# Binding a basic helical surface of an aphid DUF4806 protein

A surface rich in lysine and arginine poses a particular chemical problem. Its long, mobile side chains are comfortable in water, so a binder must repay the cost of displacing that water with well-placed polar partners and whatever nonpolar contact is available. The target here, a DUF4806 domain-containing protein from Macrosiphini, presented such a surface across its helices and adjoining loops.

Target sequence: MMLDKIFNQLNNQTNSNGDSHSLNHYDIPHITNANDLNEWEDTIKDSSYLSKIAQQLSLMGGHSISETVRKLMQRLFSDTFLVDYSFIGFKGKKTFSNLRSCDLIKLAVRKVPLFQNASDNEIEKPLKSFMAQASARLKFKTKVIPSTNSENTDSEKDL

Starting 74-residue minibinder: SRRERYEARFEELKSLAEELLASGDKEGGAIVALALGELMQDVFDNEDGDDYFDIDEEDAEFVVDFYDKYYENQ

Computed backbone of the complex, before any changes:
Amino acid sequence: MMLDKIFNQLNNQTNSNGDSHSLNHYDIPHITNANDLNEWEDTIKDSSYLSKIAQQLSLMGGHSISETVRKLMQRLFSDTFLVDYSFIGFKGKKTFSNLRSCDLIKLAVRKVPLFQNASDNEIEKPLKSFMAQASARLKFKTKVIPSTNSENTDSEKDL
Amino acid sequence: SRRERYEARFEELKSLAEELLASGDKEGGAIVALALGELMQDVFDNEDGDDYFDIDEEDAEFVVDFYDKYYENQ
């Protein structure tokens, strides 16, 4: 979560190295329901657009393929959405592996220079695990308010 | 490593949970369900880097189902 905040701030500053060519900044949704997914999947049907989004997402690359996959999945999908999916559609869940979003994850990982030669299996293993853990995360993970965290500051603003 | 400690603890608690399912001990089940929930919360709250805890779909499903059976749905 904290790394996502840092990446978002860097992208929003439009700064540092990109005073002219700046990063291509595409609006990437956070998918929480089937309508969000359908709209997103239609958007990324275009291979050129898919590649550009993957390039933007690759900036979130972590220290390993597994960490990168977790960060990408957390950025794109809520756990309330993911609990209805599995990689191959096991036990009546919806299938993730045939989505364009799955192709997007793989392409984004491979656009991280360190991971350009990652195999499908190396990417799919943490992806399957992340999806399988969605119910557990929804139930056990401590909820984090995304922005500044504290909106109700009036009660404790006193010095 | 932290991952190794999480894995060892998870296997310990999973073994206990399986025994409690077989025996039907509800009080023991609630205790183990709470311990599993606390472990999973700690794991998920500390997933950065190379310390992440990776469980398969069957184990993830088992934990949620066991917790719901013995702790949340009492």

All structures and effects on binding described here were computed, and none was measured in a laboratory. The binder faced the target with helix 2, helix 3 and the loop between them. Edits always refer to the binder, and each variant was built on and compared with the current lead, initially the starting design.

## Helix 2 and the adjoining loop

The first variant was F44A/D54G. Binder F44 had lain against target Q133, A136, R137, F140 and K141, while D54 hydrogen-bonded to target S129. The pair was predicted to be a setback, and no reliable binding arrangement emerged. Removing a large ring and making the loop more flexible could each have contributed.

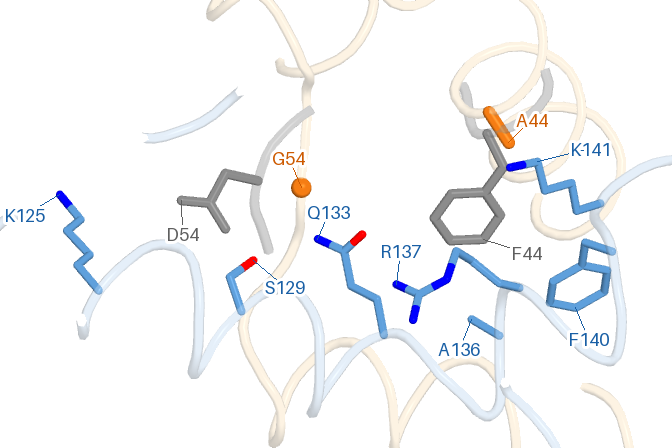
F44A/D54G laid onto the earlier pose near target S129, Q133, R137 and F140, with old side chains gray, new ones orange and target residues blue. Here and below, any dashes link polar atoms that lie close in one sampled model; only those that persist from model to model count as bonds in the text.

E47D/D48E exchanged neighboring loop acids. E47 had a hydrogen bond to target Q74 and a salt bridge to K141, whereas D48 had no lasting contact. Per the model, binding moved neither up nor down, and the lead stayed. The shorter D47 lost Q74 but kept K141, and E48 found no partner, suggesting that the Q74 bond was dispensable.

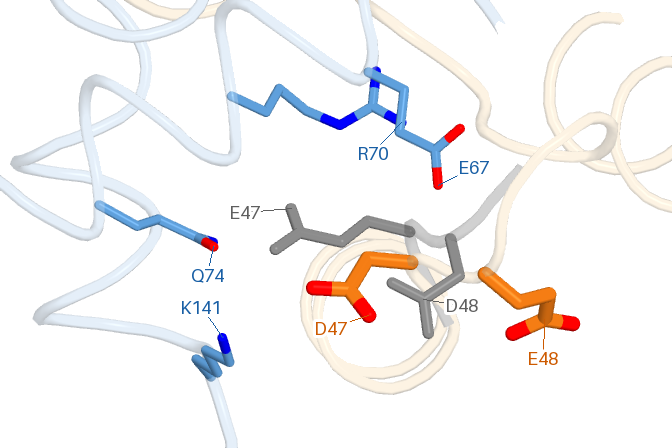
E47D/D48E with target E67, R70, Q74 and K141.

M40L/Y52N replaced the methionine resting on target F140 and the tyrosine resting on target R70. These edits were predicted to disfavor binding. L40 still met F140, but N52 hardly reached R70. Losing an aromatic surface against arginine was a plausible cause, although a poorer fit of the branched leucine could not be excluded.

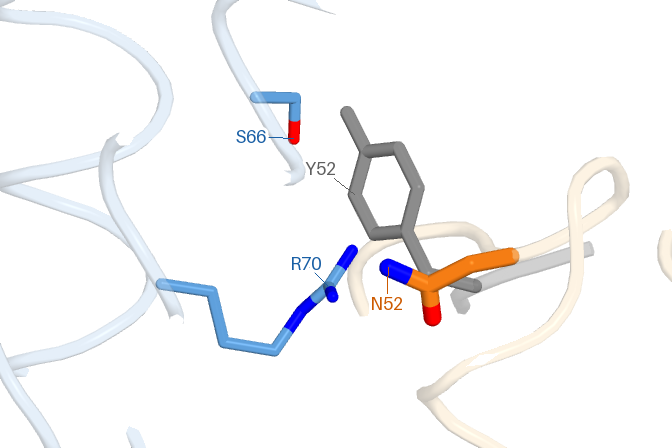
Y52N with target S66 and R70.

G37A/E38R altered helix 2, where G37 only grazed target F140 and E38 had no persistent partner. Grafting the pair onto the lead improved its predicted grip, and both edits were carried forward. The pose shifted: A37 settled against target F140 and I145, and R38 hydrogen-bonded to the backbone of P146. Binder Q41 gave up target T142 for I145 and the K143 backbone, while binder F44 left F140. Alanine probably added nonpolar contact and steadied the helix, though its share could not be separated from arginine's.

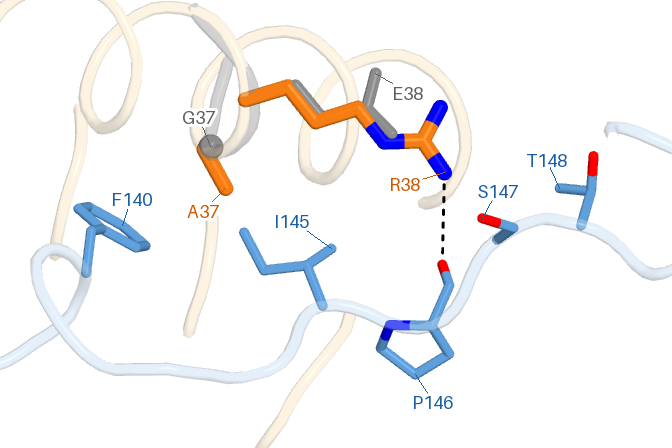
G37A/E38R near target F140, I145 and P146, with the old binder laid onto the new pose.

In F44S/E47W, the edits removed the ring lying on target Q133, A136, R137 and K141, and the glutamate whose position hydrogen-bonded to target R70 and Q74. The prediction was a large setback. S44 held no stable contact, W47 leaned on R70 without those hydrogen bonds, and binder E72 lost its salt bridge to target K139. Bulk in the loop apparently could not replace the lost packing and polar contacts.

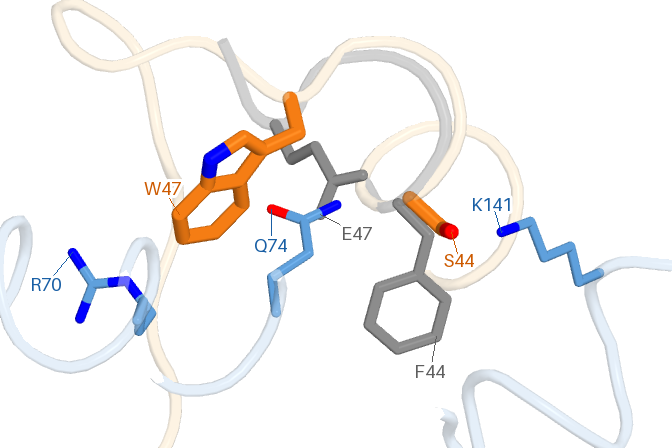
F44S/E47W near target R70, Q74 and K141, with the old binder laid onto the new pose.

L36F/D54E changed a leucine with no regular target contact and the aspartate bonded to target S129. Modelled binding moved upward, making this variant the current lead. The longer E54 reached target S66 with a hydrogen bond while lying against S129, and binder L34 gained contact with target I145. F36 stayed off the interface, so any contribution from it was presumably indirect.

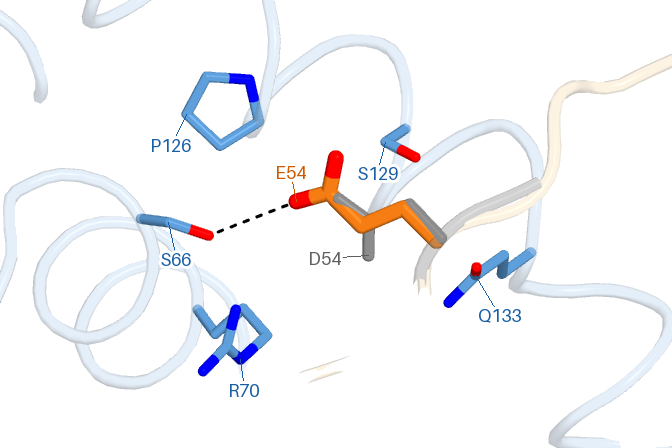
D54E with target S66, R70, P126 and S129.

## The surface around target F140

F44Y/E72D added a hydroxyl to the ring on target A136, R137 and K141, and shortened the helix 3 acid that bridged target K139 and K143. The combination disfavored binding in the prediction. Y44 hydrogen-bonded to target Q133 and touched F140, but D72 kept only K139. Binder Y67 also lost K143, and the I55 backbone lost Q133. Either the acid's shorter reach or the cost of accommodating the hydroxyl may have outweighed the new contacts.

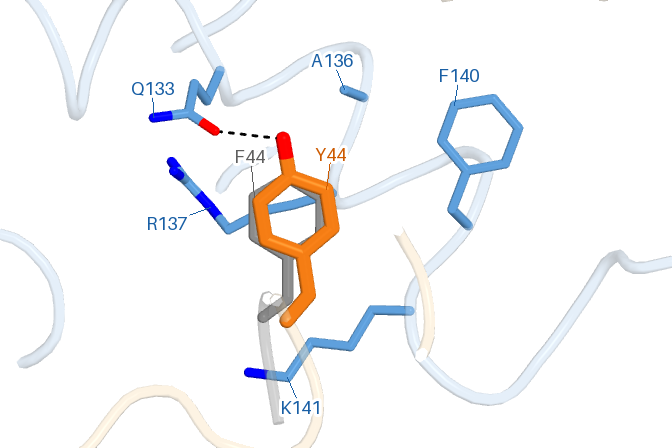
F44Y with target Q133, A136, R137, F140 and K141.

A37G/D48E removed the methyl group touching target F140 and lengthened an acid at the fringe of target E67. Adding these edits loosened the computed grip. G37 merely brushed target F140 and I145, and E48 made only glancing contacts with target E67 and R70. Since D48E had been tolerated in an earlier pair, the glycine was the likelier cause.

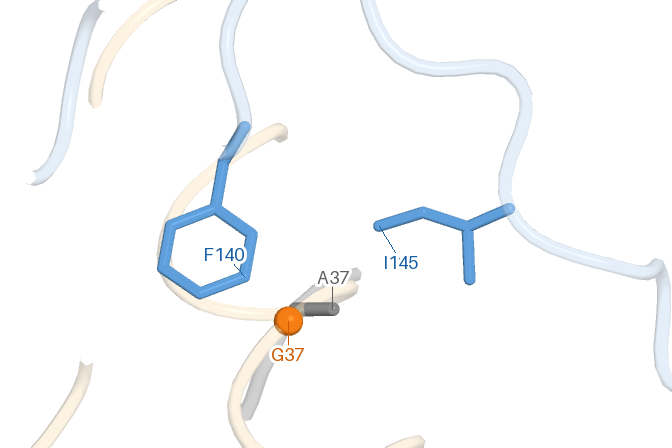
A37G with target F140 and I145.

M40Q/E47D put an amide in place of the methionine on target F140 and shortened the glutamate engaging target R70, Q74 and K141. This was likely a severe setback, as the model could no longer place the binder with confidence. E47D had previously been tolerated, so suspicion fell on the polar glutamine, a poor substitute for methionine against an aromatic ring.

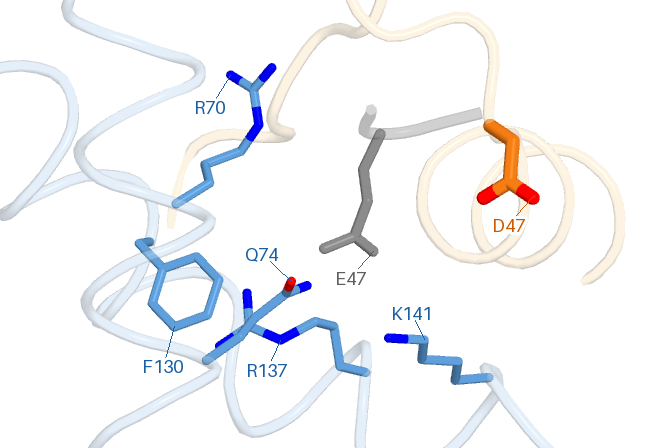
E47D laid onto the earlier pose near target R70, Q74, R137 and K141.

## Helix 3 and the neighboring contacts

E57G/D68N removed charge from helix 3. E57 had formed a salt bridge with target K93 and rested on A132, and D68 had paired with target K139. Per the model, binding moved downward. G57 scarcely touched A132, while N68 retained a neutral hydrogen bond to K139. Weaker attraction to the lysines was a reasonable explanation, perhaps compounded by glycine destabilizing the helix.

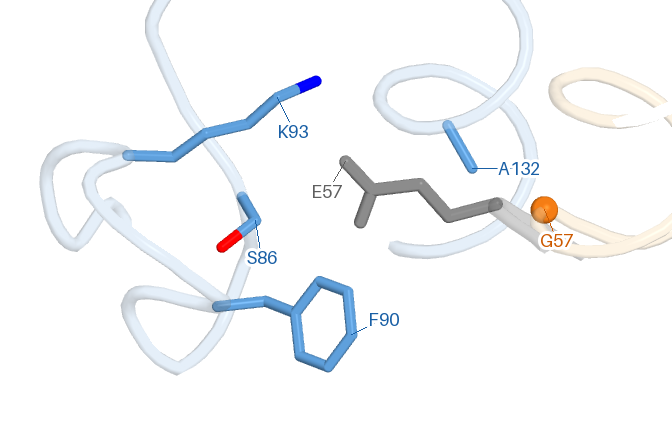
E57G with target F90, K93 and A132.

D48R/I55N reversed a loop charge near target E67 and replaced the isoleucine that lay on target Q133 and bonded to it through the backbone. The edits were predicted to disfavor binding strongly, and no dependable pose remained. Arginine might have suited E67, but it also brought positive charge toward a basic site, while asparagine removed nonpolar bulk. Either could have disrupted the loop.

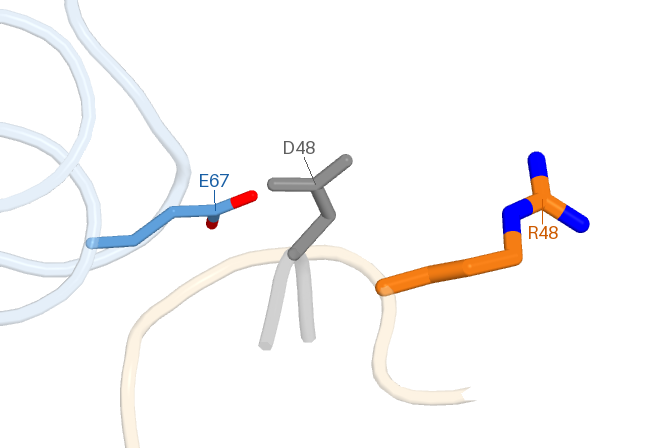
D48R laid onto the earlier pose beside target E67.

In Q41L/E72R, the original glutamine had hydrogen-bonded to the backbone of target F140 and K143 and touched I145, and the glutamate had bridged target K139 and K143. Grafting these edits onto the lead greatly loosened its predicted grip, leaving the placement uncertain. Leucine cannot make side-chain hydrogen bonds, and arginine would repel the lysines, so both were credible causes.

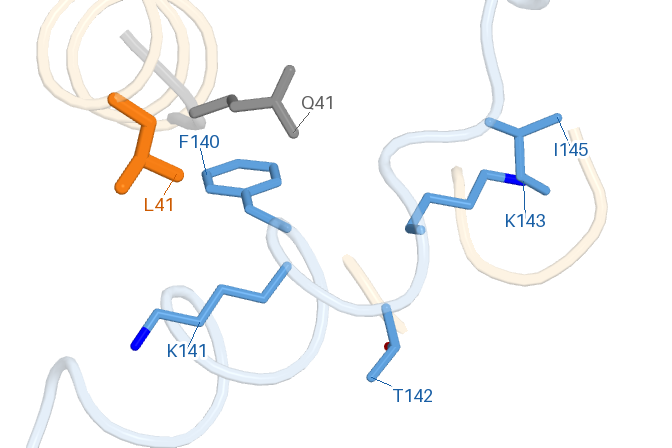
Q41L with target F140, K141, T142, K143 and I145.

E54D/Y67F shortened the acid contacting target S66 and S129 and removed the hydroxyl from the ring lying on target K139, F140 and K143. The predicted result was a wash, and the lead was retained. D54 hydrogen-bonded to S129 in place of S66, while F67 kept the ring's contacts and added target I145. The hydroxyl thus seemed optional and the earlier benefit of E54 less certain, although opposing effects could have cancelled.

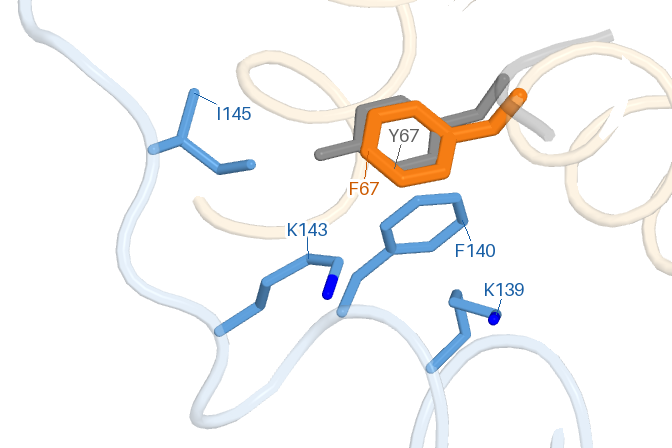
Y67F with target K139, F140, K143 and I145.

## The loop and the flanks of helix 2

A37V/F44S enlarged the alanine on target F140 and shrank the residue covering target Q133, A136, R137 and K141. Modelled binding moved sharply downward. V37 met target F140 and I145, but S44 had no sustained contact. The pose shifted, and binder E47 left target Q74 and K141 to pair with R70. Every variant lacking a ring at position 44 had fared worse, which pointed to the serine.

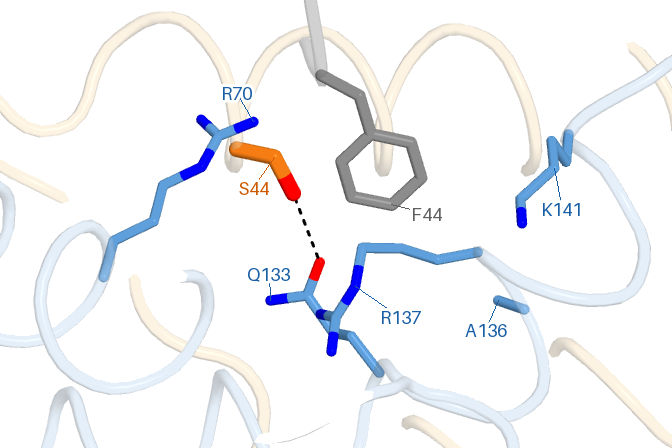
F44S with target Q133, A136, R137 and K141.

F53L/I55L changed loop residues beside target Q133, which F53 had skimmed and I55 had engaged through both side chain and backbone. The pair was predicted to favor binding and became the current lead. The L53 backbone now hydrogen-bonded to Q133, and the L55 backbone to both S129 and Q133, although binder Y52 lost its Q133 bond. Binder E54 gained target P126, and binder A60 closed onto target A132 and Q133. The leucines together probably let the loop sit more snugly along the target helix.

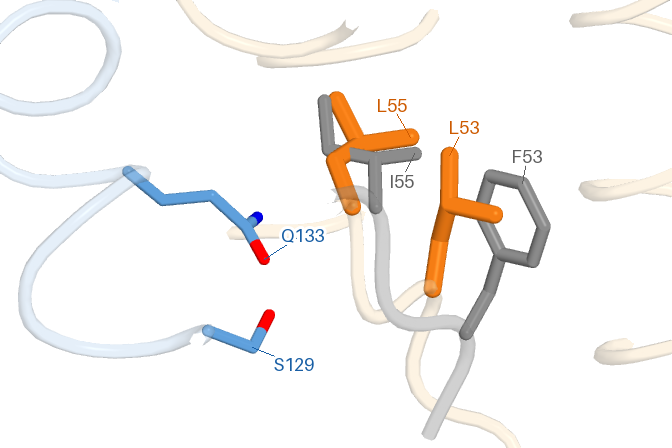
F53L/I55L with target S129 and Q133.

A37I/E47D enlarged the alanine against target F140 and I145 and shortened the glutamate bonded to target R70, Q74 and K141. Introducing them left the predicted grip essentially unchanged, and neither was kept. I37 touched the same partners as alanine, while D47 formed a salt bridge with R70 in place of its former bonds. Position 37 appeared to have room to spare, and the acid seemed able to switch basic partners.

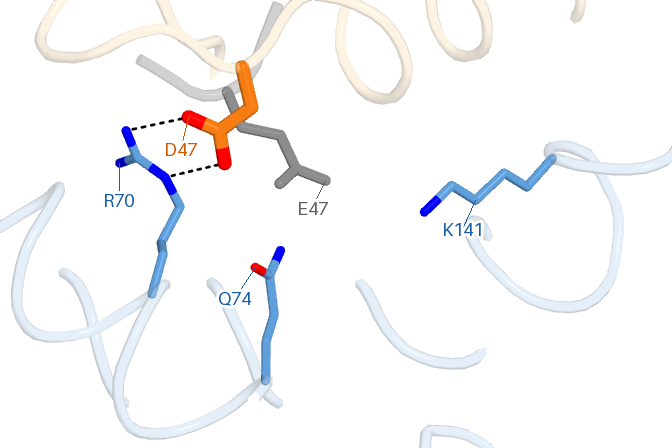
E47D with target R70, Q74 and K141.

Y6Q/D45N altered residues in helices 1 and 2, neither of which had a consistent target contact in the lead. The variant was likely a setback. Q6 remained off the interface and N45 gained a hydrogen bond to the target K141 backbone, yet the backbones of binder G49 and L53 lost target E67 and Q133, respectively. Local contacts did not explain this; altered binder packing or reduced negative charge was possible.

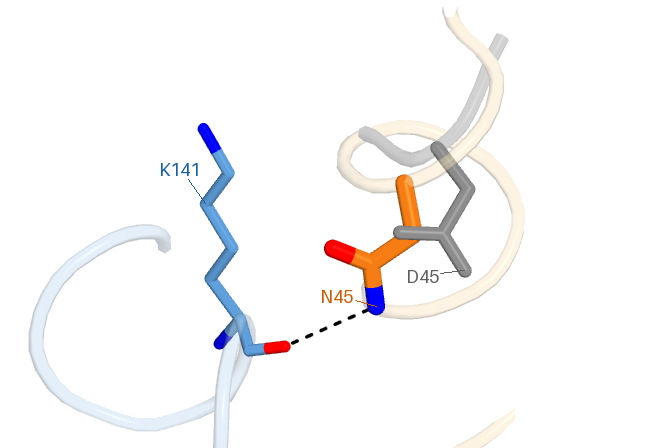
D45N beside target K141.

M40Q/D42Y replaced the methionine on target F140 and an aspartate with no fixed target partner. Per the model, binding moved far downward, and no trustworthy pose was found. The resemblance to the earlier M40Q variant strengthened the inference that this position needed a nonpolar side chain, although D42Y was never tested separately.

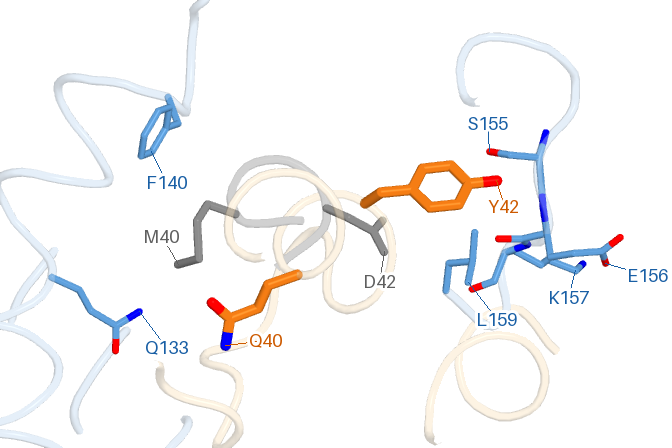
M40Q/D42Y laid onto the earlier pose near target Q133, F140, E156 and K157.

## The interface as a whole

The best design was the lead established by F53L/I55L, which also carried G37A/E38R and L36F/D54E. It was predicted to bind far better than the starting design, with a confidently modelled interface.

Final sequence: SRRERYEARFEELKSLAEELLASGDKEGGAIVALAFARLMQDVFDNEDGDDYLELDEEDAEFVVDFYDKYYENQ

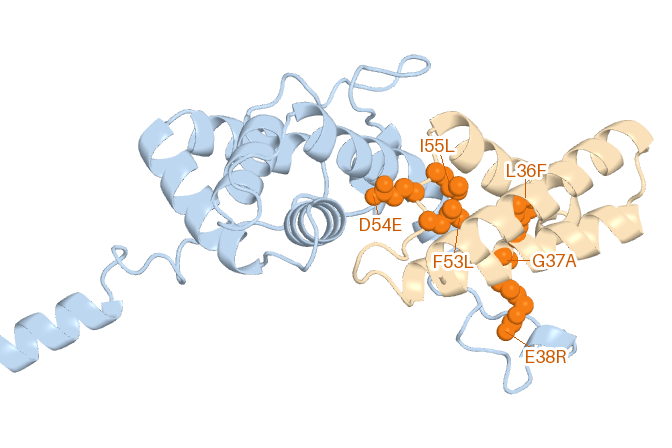
The final complex, with the target pale blue, the binder pale orange and side chains that differ from the start shown as orange spheres.

Because edits came in pairs, preferences at individual positions remained inferences. The predictions favored nonpolar cover for target F140, supplied by binder A37, M40, V63 and an aromatic ring at 67, with A37 and R38 also meeting target I145. They favored phenylalanine at binder position 44 against target A136, R137 and K141, and glutamine at 41 to hydrogen-bond with the target backbone. In the binder's loop, the preferred arrangement was Y52 against target R70, an acid at 54, and leucines at 53 and 55 with their backbones bonded to target Q133.

Around this core, the predictions favored acids facing basic residues: binder position 47 near target R70 or K141, and binder E61, D68 and E72 near target K91, K139 and K143, respectively. Variants fared worse when they carried glycine at binder positions 37, 54 or 57, a small side chain at 44, a polar amide at 40, 52 or 55, or leucine at 41, or when acids facing the target were neutralized or reversed. A new hydrogen bond was not enough to improve predicted binding when established contacts were lost elsewhere.